# Shaping a nanobody against a Flavobacterium carboxypeptidase-like protein

The target is a carboxypeptidase-like protein from Flavobacterium, possibly a single domain of it. Its site combines strands and loops, with hydrophobic side chains alongside charged ones.

Target sequence: MKYFLVFFFLILLTSCDGVQEASGMIVDLETKKPLDKVAIKIAEDDLIYSDKNGYFELFRVTGFAFSNNDLTVILSKDNYETDTITIKNGDDKLIKMSRVE

Starting nanobody: EVQLLESGGGEVQPGGSLRLSCAASGFTLSDYQMSWYRQAPGKQREWVSTIVDRGLKLYAESVKGRFTISRDNAKNTLYLQMSSLRAEDTAVYYCARTGPDNPSLDPDDADVWGQGTLVTVKP

The two are predicted to dock like this:
Amino acid sequence: MKYFLVFFFLILLTSCDGVQEASGMIVDLETKKPLDKVAIKIAEDDLIYSDKNGYFELFRVTGFAFSNNDLTVILSKDNYETDTITIKNGDDKLIKMSRVE
Amino acid sequence: EVQLLESGGGEVQPGGSLRLSCAASGFTLSDYQMSWYRQAPGKQREWVSTIVDRGLKLYAESVKGRFTISRDNAKNTLYLQMSSLRAEDTAVYYCARTGPDNPSLDPDDADVWGQGTLVTVKP
């Protein structure tokens, strides 16, 4: 009886997943035009690209939802400075990227 | 004939609120990227906010948390709810359409403009 309740509580704890969400638009800092095919890396295995309109959507299931779930992403595109930014979980963000000189 | 008509501007005290409307005719508003811009005297037109068909809402840092963009597809109307207004928000506000083939925040890429509505926040 006692061990069944402890085991049941442990199962409930392991089924509690967190979620990371963000979306936005990526533009050239100077021209304000959308940037397509910007690589957005949020983990070793998670890589997405902005679309033809510069839009992106991020969604990840994390193991635990007890800590800060802000998303740190690395943005890269040929002829642009690589940038690392933090997006608040659930936020929509306008990202401005600078061309390399 | 494609048109945008802004309304709802006026004079307001600092900290006050206004809701701007932009009635669209000749096209379906929800098929396009729709934006608000503003131009203060002696300044260049600046981007304020954008809404896209997927529901993404973007704001200039200077207005984020104070302004809300929205649309009513049944009325084919774009809105800008402005709150906590400041003297620096004084400007002529324009709504603009960017074509679906070349969305951009660059005002030069907008293909339809309204005539503007004046918002004055008294000092």
């Amino acid at each position: 009886m006692k061990y069944f309740l402890v085991f049941f509580f442990l199962i409930l704890l392991t089924s509690c997943d967190g979620v990371q969400e963000a979306s936005g638009m990526i533009v050239d800092l100077e021209t304000k035009k959308p940037l397509d095919k910007v690589a957005i890396k949020i983990a070793e295995d998670d890589l997405i690209y902005s679309d033809k309109n510069g839009y992106f959507e991020l969604f990840r299931v994390t193991g635990f939802a007890f800590s800060n779930n802000d998303l740190t992403v690395i943005l890269s595109k040929d002829n642009y400075e690589t940038d690392t930014i933090t997006i608040k979980n659930g936020d929509d963000k306008l990202i401005k990227m600078s061309r390399v000189e | 004939e494609v048109q945008l008509l802004e309304s709802g501007g006026g004079e307001v005290q600092p900290g006050g609120s206004l809701r701007l409307s932009c009635a669209a005719s000749g096209f379906t508003l929800s098929d396009y990227q729709m934006s608000w811009y503003r131009q203060a005297p002696g300044k260049q037109r600046e981007w304020v906010s954008t809404i896209v068909d997927r529901g993404l809402k973007l704001y200039a840092e200077s207005v984020k948390g104070r302004f809300t963009i929205s649309r009513d597809n049944a009325k084919n109307t774009l809105y800008l709810q402005m709150s906590s207004l400041r003297a620096e928000d004084t400007a002529v506000y324009y709504c603009a359409r960017t074509g679906p083939d070349n969305p951009s925040l660059d005002p030069d890429d907008a293909d339809v403009w309204g005539q503007g509505t004046l918002v004055t926040v008294k000092p």

Nothing here is measured in the lab: structures and outcomes alike are computer predictions. Residues are numbered sequentially along each chain, not by an antibody scheme.

Of the nanobody's three binding loops, CDR1 initially reaches target Tyr55, CDR2 lies across the strands, and CDR3 meets the target loop carrying Lys32 and Lys33. Each step alters the best design so far, the incumbent, and is compared with it. Changes carry forward only when a variant becomes the incumbent.

## 1. L56R/S104W

L56R/S104W underperforms badly in silico. In the incumbent, CDR2 Leu56 rests against target Ser23, Gly24 and Asp92, while CDR3 Ser104 hydrogen-bonds to the backbone of target Lys32. The variant cannot be placed reliably on the target. Both new side chains are larger and may not fit, but their effects cannot be separated.

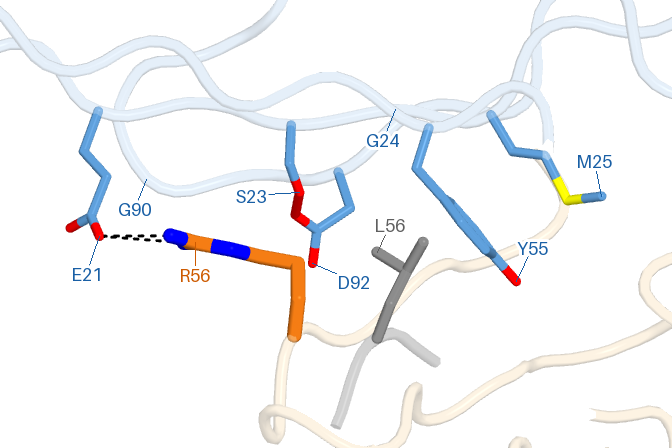
L56R near target Ser23, Gly24 and Asp92, with the old side chain gray, the new one orange and target residues blue. Throughout, dashed lines are the polar contacts of just the one model drawn; the text counts only contacts that most of the models share.

## 2. G99D/D106N

The predicted effect of G99D/D106N is positive, and this CDR3 variant becomes the incumbent. Binder Asp106 forms a salt bridge with target Lys33, whereas neutral Asn106 hydrogen-bonds to the backbone of target Thr31. Binder Pro103 gains contact with target Met25, and binder Gln33 loses its hydrogen bond to target Tyr55.

An amide can donate a hydrogen bond, which may suit this loop better than a carboxylate. Position 99 has no lasting contact in either form, but could contribute indirectly.

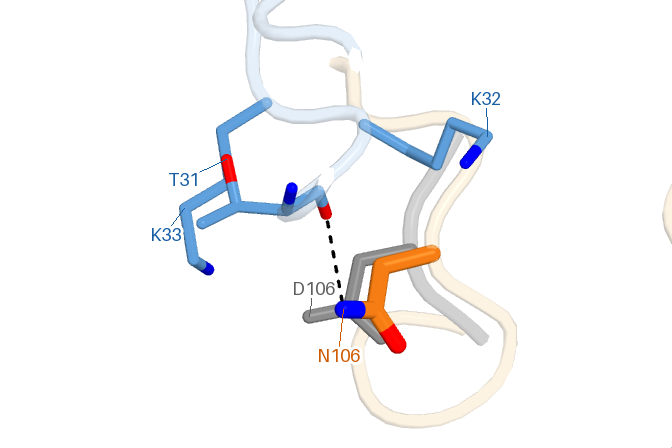
D106N beside target Thr31, Lys32 and Lys33.

## 3. D99E

D99E leaves predicted affinity essentially unchanged, so Asp99 stays. Neither acid engages the target consistently from this CDR3 position, which probably explains why an extra methylene matters little.

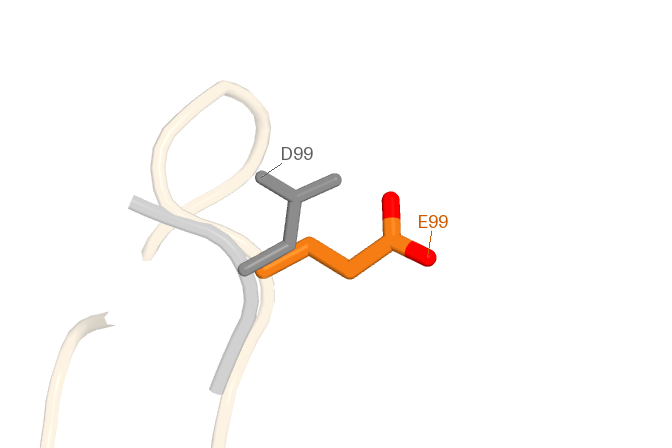
D99E, with no target residue near enough to draw.

## 4. N106G/D109P

N106G/D109P is expected to hurt. In CDR3, Gly106 only grazes target Lys32 instead of bonding to Thr31, and Pro109 gives up the salt bridge to target Lys33. Binder Pro103 also leaves target Met25 and Asn53. New hydrogen bonds, from binder Gln33 to target Tyr55 and binder Asn102 to target Lys33, apparently do not compensate. Glycine and proline have unusual backbone preferences, so either may reshape the loop.

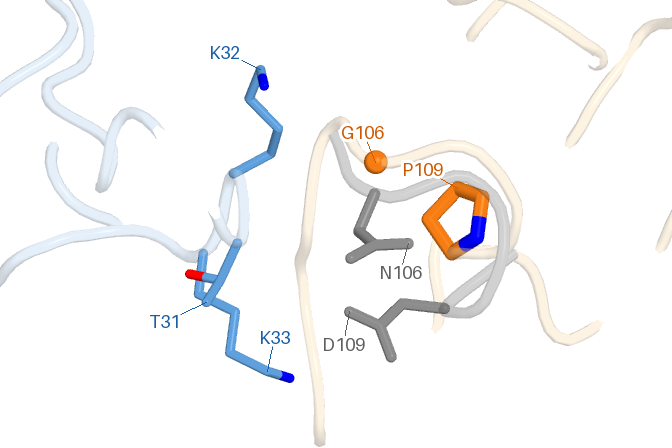
N106G/D109P near target Thr31, Lys32 and Lys33.

## 5. R54I/N106E

Predicted affinity is lower with R54I/N106E. CDR2 Arg54 lies against target Tyr55 and pairs with target Glu57; isoleucine keeps only the tyrosine contact. Binder Glu106 leans on target Lys32 without bonding to Thr31. Either missing polar interaction could explain the decline.

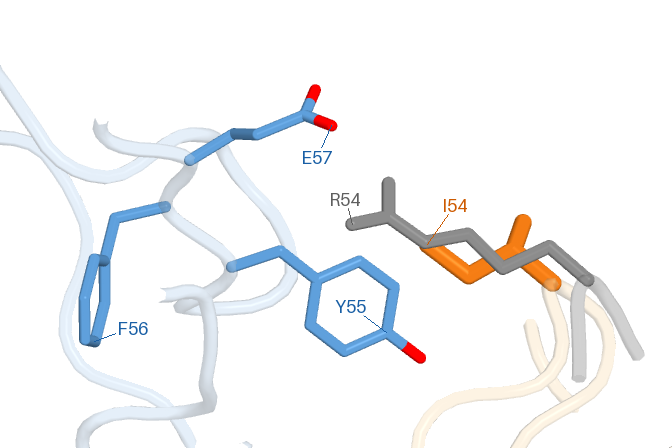
R54I beside target Tyr55, Phe56 and Glu57.

## 6. R54G/S104D

R54G/S104D has a strongly negative predicted effect, and no dependable arrangement of the complex emerges. Binder Gly54 has no side chain to offer target Tyr55 or Glu57. Binder Asp104 puts a charge where serine bonds to the target backbone. Either or both may be responsible.

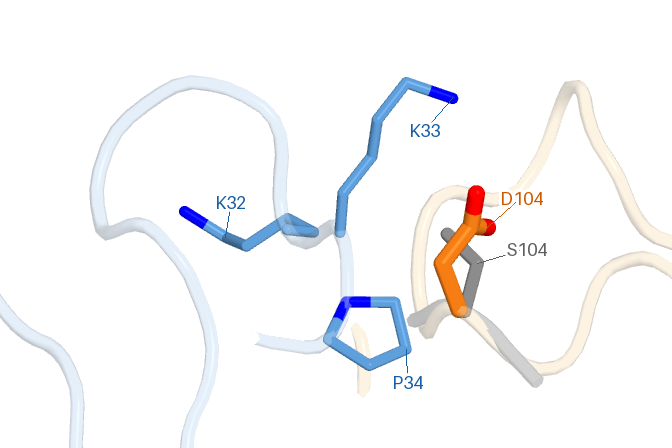
S104D near target Lys32, Lys33 and Pro34.

## 7. R54Y

The single change R54Y underperforms in silico. Binder Tyr54 still meets target Tyr55 but cannot form a salt bridge with target Glu57. Binder Leu58 also loses contact with target Leu94, although binder Gln33 regains its bond to Tyr55. The phenol ring seems not to repay these losses.

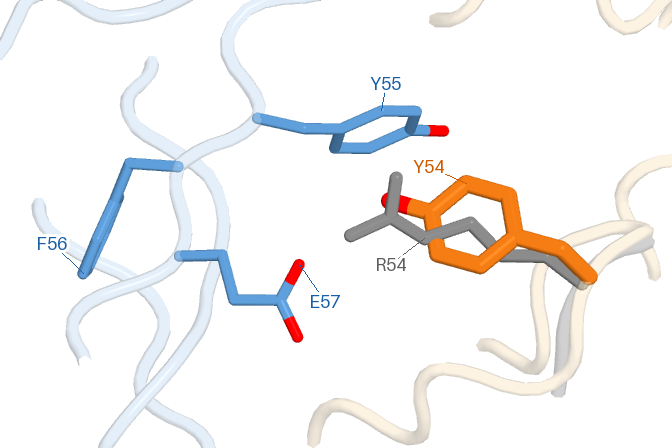
R54Y alongside target Tyr55, Phe56 and Glu57.

## 8. R54D/N106D

With R54D/N106D, predicted affinity is far lower, and the nanobody's placement becomes uncertain. Binder Asp54 puts an acid where arginine pairs with target Glu57, inviting repulsion. Asp106 replaces the amide that bonds to target Thr31, but the starting design accommodates it. Suspicion therefore falls mainly on position 54, though this pair does not isolate it.

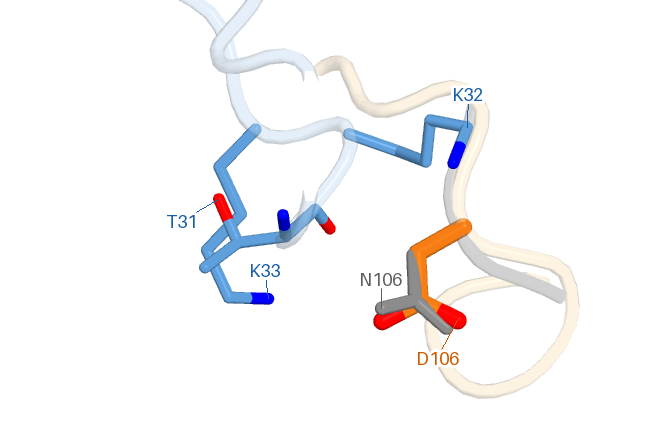
N106D beside target Thr31, Lys32 and Lys33.

## 9. L58I/P100A

L58I/P100A is expected to hurt greatly. CDR2 Leu58 touches both Met25 and Leu94 of the target, whereas isoleucine, branching nearer the backbone, reaches only Met25. In CDR3, Ala100 loses proline's faint contact with target Asn53. Binder Gln33 again bonds to target Tyr55. Poorer hydrophobic fit, a looser CDR3 or both could underlie the drop.

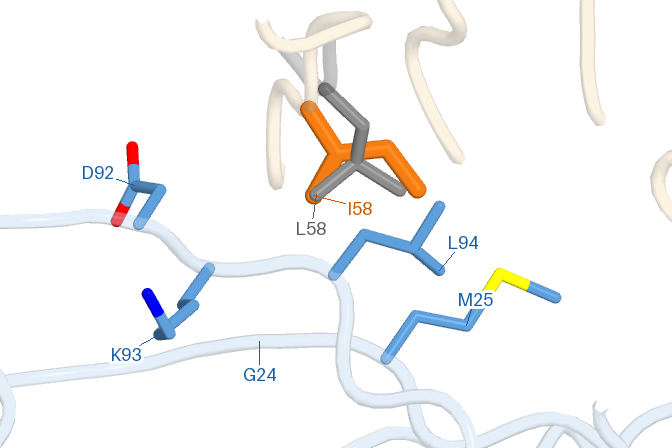
L58I near target Met25, Lys93 and Leu94.

## 10. K57E/P103T

The predicted effect of K57E/P103T is neutral, and the incumbent stays. CDR2 Lys57 only brushes target Asp92, while its replacement makes a backbone hydrogen bond there. CDR3 Thr103 gives up target Met25, keeps Asn53, bonds to that residue's backbone and touches Tyr55. Binder Gln33 also bonds to target Tyr55, and binder Ser104 meets target Lys33. Additional contacts need not mean a better design.

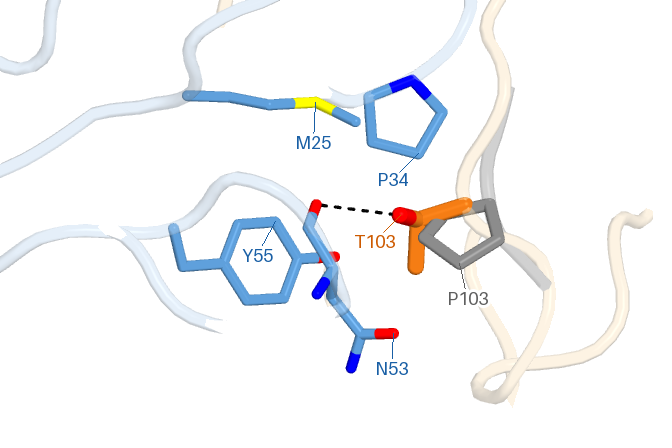
P103T among target Met25, Pro34, Asn53 and Tyr55.

## 11. D53V/R54F

D53V/R54F outperforms the incumbent in silico and replaces it. In CDR2, Phe54 keeps the contact with target Tyr55 but forfeits the salt bridge to target Glu57. Neither Asp53 nor Val53 of the binder steadily touches the target.

Ring against ring is plausible chemistry, yet tyrosine underperforms in step 7, so aromaticity alone is no explanation. The absent hydroxyl or an indirect effect of Val53 may matter; the contacts do not settle it.

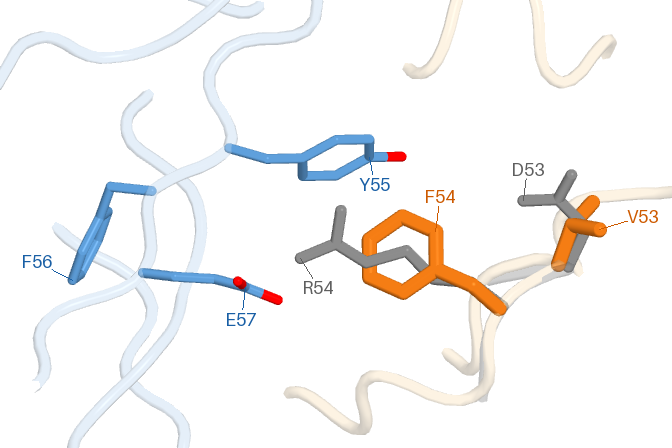
D53V/R54F near target Tyr55, Phe56 and Glu57.

## 12. Q33V

Predicted affinity is higher with Q33V, which carries forward. At this CDR1 position, both glutamine and valine merely skim target Tyr55. The difference appears in CDR3, where Pro100 gains a backbone hydrogen bond to target Asn53. Compact valine may let that loop settle more favorably.

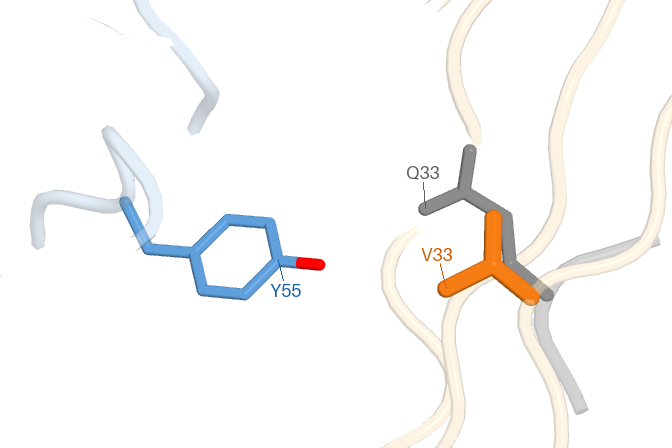
Q33V beside target Tyr55.

## 13. L56F

L56F underperforms by a wide margin in silico. CDR2 Leu56 now nestles among target Ser23, Gly24, Tyr55 and Asp92. Phenylalanine keeps all but Tyr55, and binder framework Lys64 loses its hydrogen bond to the backbone of target Asp92. The rigid ring is probably too bulky to lie so close to the strands.

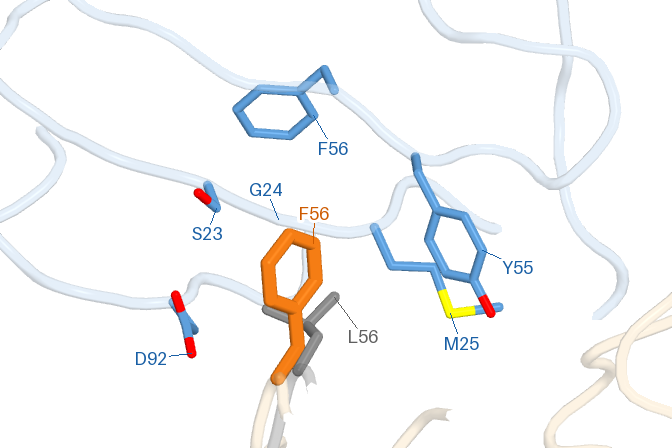
L56F among target Ser23, Gly24, Tyr55 and Asp92.

## 14. L56N/N106L

For L56N/N106L, the predicted effect is sharply negative, with no trustworthy model of the complex. Binder Asn56 brings a polar amide to leucine's seat on the strands, while the binder's Leu106 side chain cannot hydrogen-bond to target Thr31. Each plausibly mismatches its surroundings, but neither is tested alone.

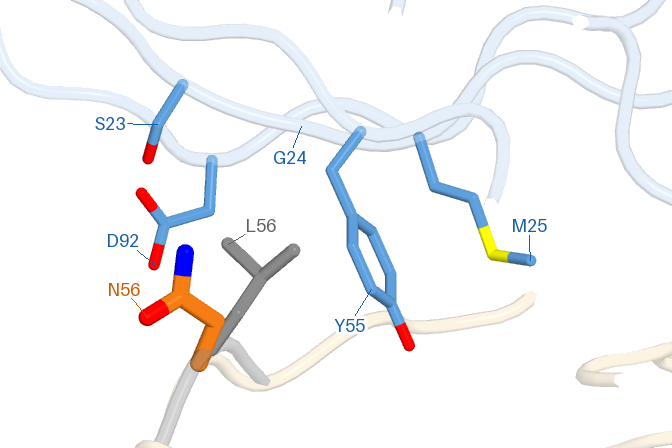
L56N, laid onto the earlier design's pose, near target Ser23, Gly24, Tyr55 and Asp92.

## 15. P103T/S104Y

P103T/S104Y is expected to hurt severely. In the incumbent's CDR3, Pro103 contacts target Met25, Pro34, Asn53 and Tyr55, and Ser104 rests on target Lys33. The variant finds no convincing orientation. Thr103 is tolerated in step 10, which points toward the bulk of Tyr104, although the surrounding sequence differs and proline now has more contacts to lose.

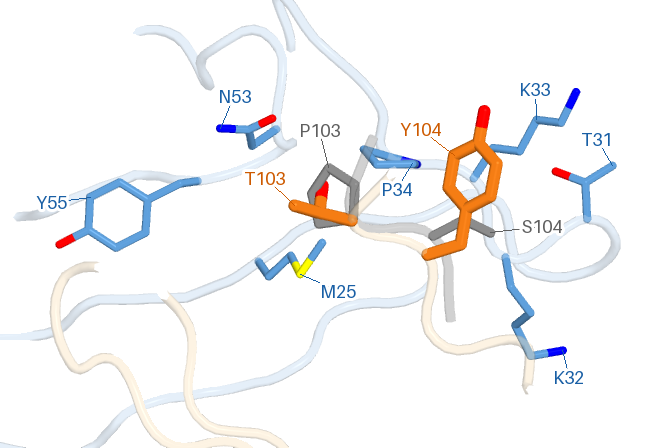
P103T/S104Y near target Met25, Lys33, Pro34, Asn53 and Tyr55.

## 16. V33L

V33L lowers predicted affinity. Like valine, CDR1 Leu33 scarcely meets target Tyr55. However, binder Pro100 loses its backbone bond to target Asn53, and binder Pro103 leaves target Pro34. Together with step 12, this suggests that longer side chains here disturb CDR3.

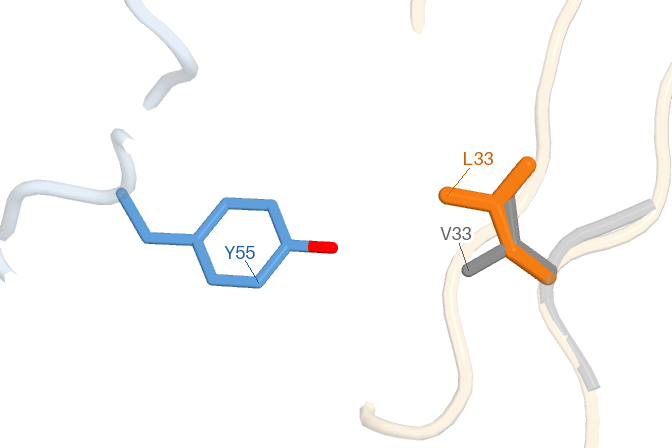
V33L next to target Tyr55.

## 17. L58M

L58M has a negative predicted effect. CDR2 Met58 retains leucine's contacts with target Met25 and Leu94, but binder Leu56 loses target Ser23, and binder Lys64 loses its bond to the backbone of target Asp92. The longer, unbranched side chain may shift its neighbors even while keeping its own partners.

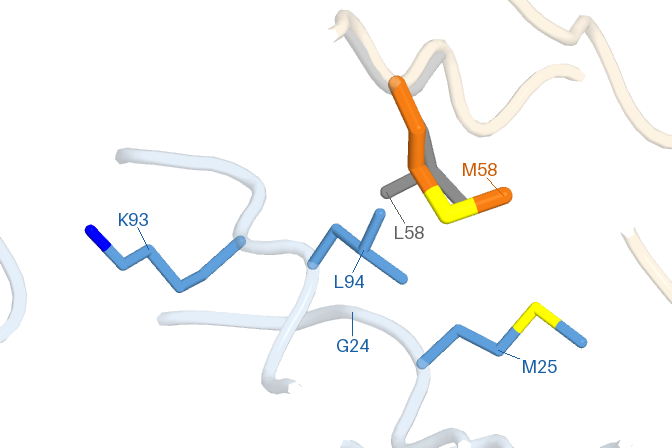
L58M beside target Met25, Lys93 and Leu94.

## 18. D101L/S104N

Predicted affinity is much lower for D101L/S104N. Locally, CDR3 looks similar: Leu101 brushes target Lys52 as well as Asn53, and Asn104 still rests on target Lys33. Elsewhere, binder Leu56 and Pro103 both lose target Tyr55, and binder Asp109 loses its salt bridge to target Lys33. Either change may displace the loop and unsettle the wider interface.

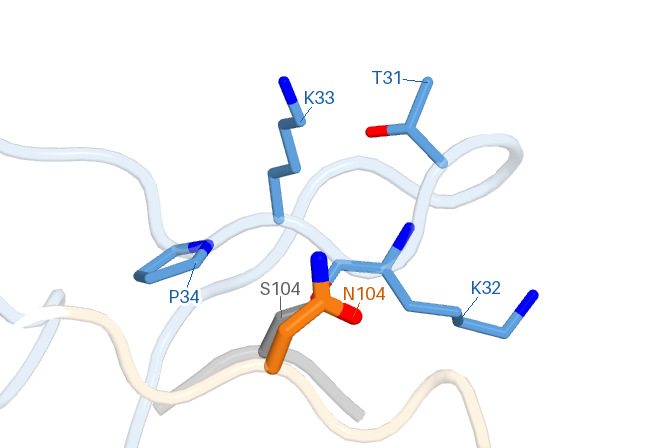
S104N near target Thr31, Lys32, Lys33 and Pro34.

## The best design and what the target wants

The best design in the series is the incumbent from step 12. It carries Q33V/D53V/R54F/G99D/D106N, far outperforms the start in silico and has a confidently predicted interface.

Final sequence: EVQLLESGGGEVQPGGSLRLSCAASGFTLSDYVMSWYRQAPGKQREWVSTIVVFGLKLYAESVKGRFTISRDNAKNTLYLQMSSLRAEDTAVYYCARTDPDNPSLNPDDADVWGQGTLVTVKP

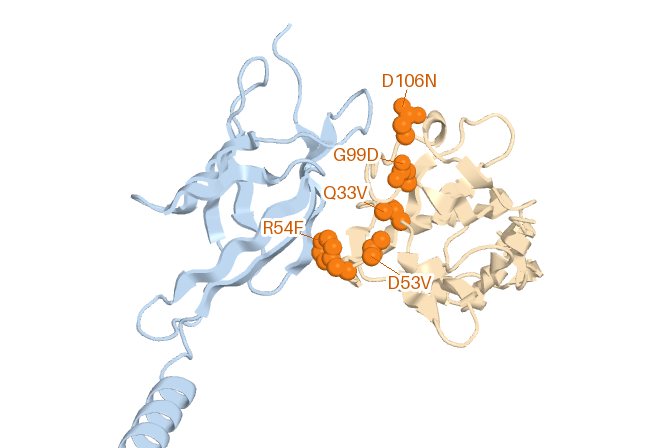
The whole final complex, with the target pale blue, the binder pale orange and side chains that differ from the start as orange spheres.

On the strands, the predictions favor hydrophobic side chains of a particular shape: binder Leu56 against target Ser23, Gly24, Tyr55 and Asp92, and binder Leu58 against target Met25 and Leu94. Binder Phe54, favored in combination with Val53, joins Val52 at target Tyr55. The framework contributes too, with Trp47 on target Leu94 and Lys64 at target Asp91 and Asp92, though neither is varied.

Along the loops, the predictions favor a CDR3 that bonds to the target backbone, through binder Leu105 to Lys32 and binder Asn106 to Thr31. Small Ser104 and acidic Asp109 attend to target Lys33, while binder Pro100 and Pro103 meet target Asn53, apparently helped by compact Val33 in CDR1. Binder position 99 accepts either acid.

The predictions disfavor replacing either CDR2 leucine, even with another hydrophobic residue, lengthening Val33, or simply swapping Arg54 for tyrosine. Variants that enlarge Ser104, remove Asp109, or put glycine or aspartate at binder position 54 also fare poorly, though those warnings rest on paired changes.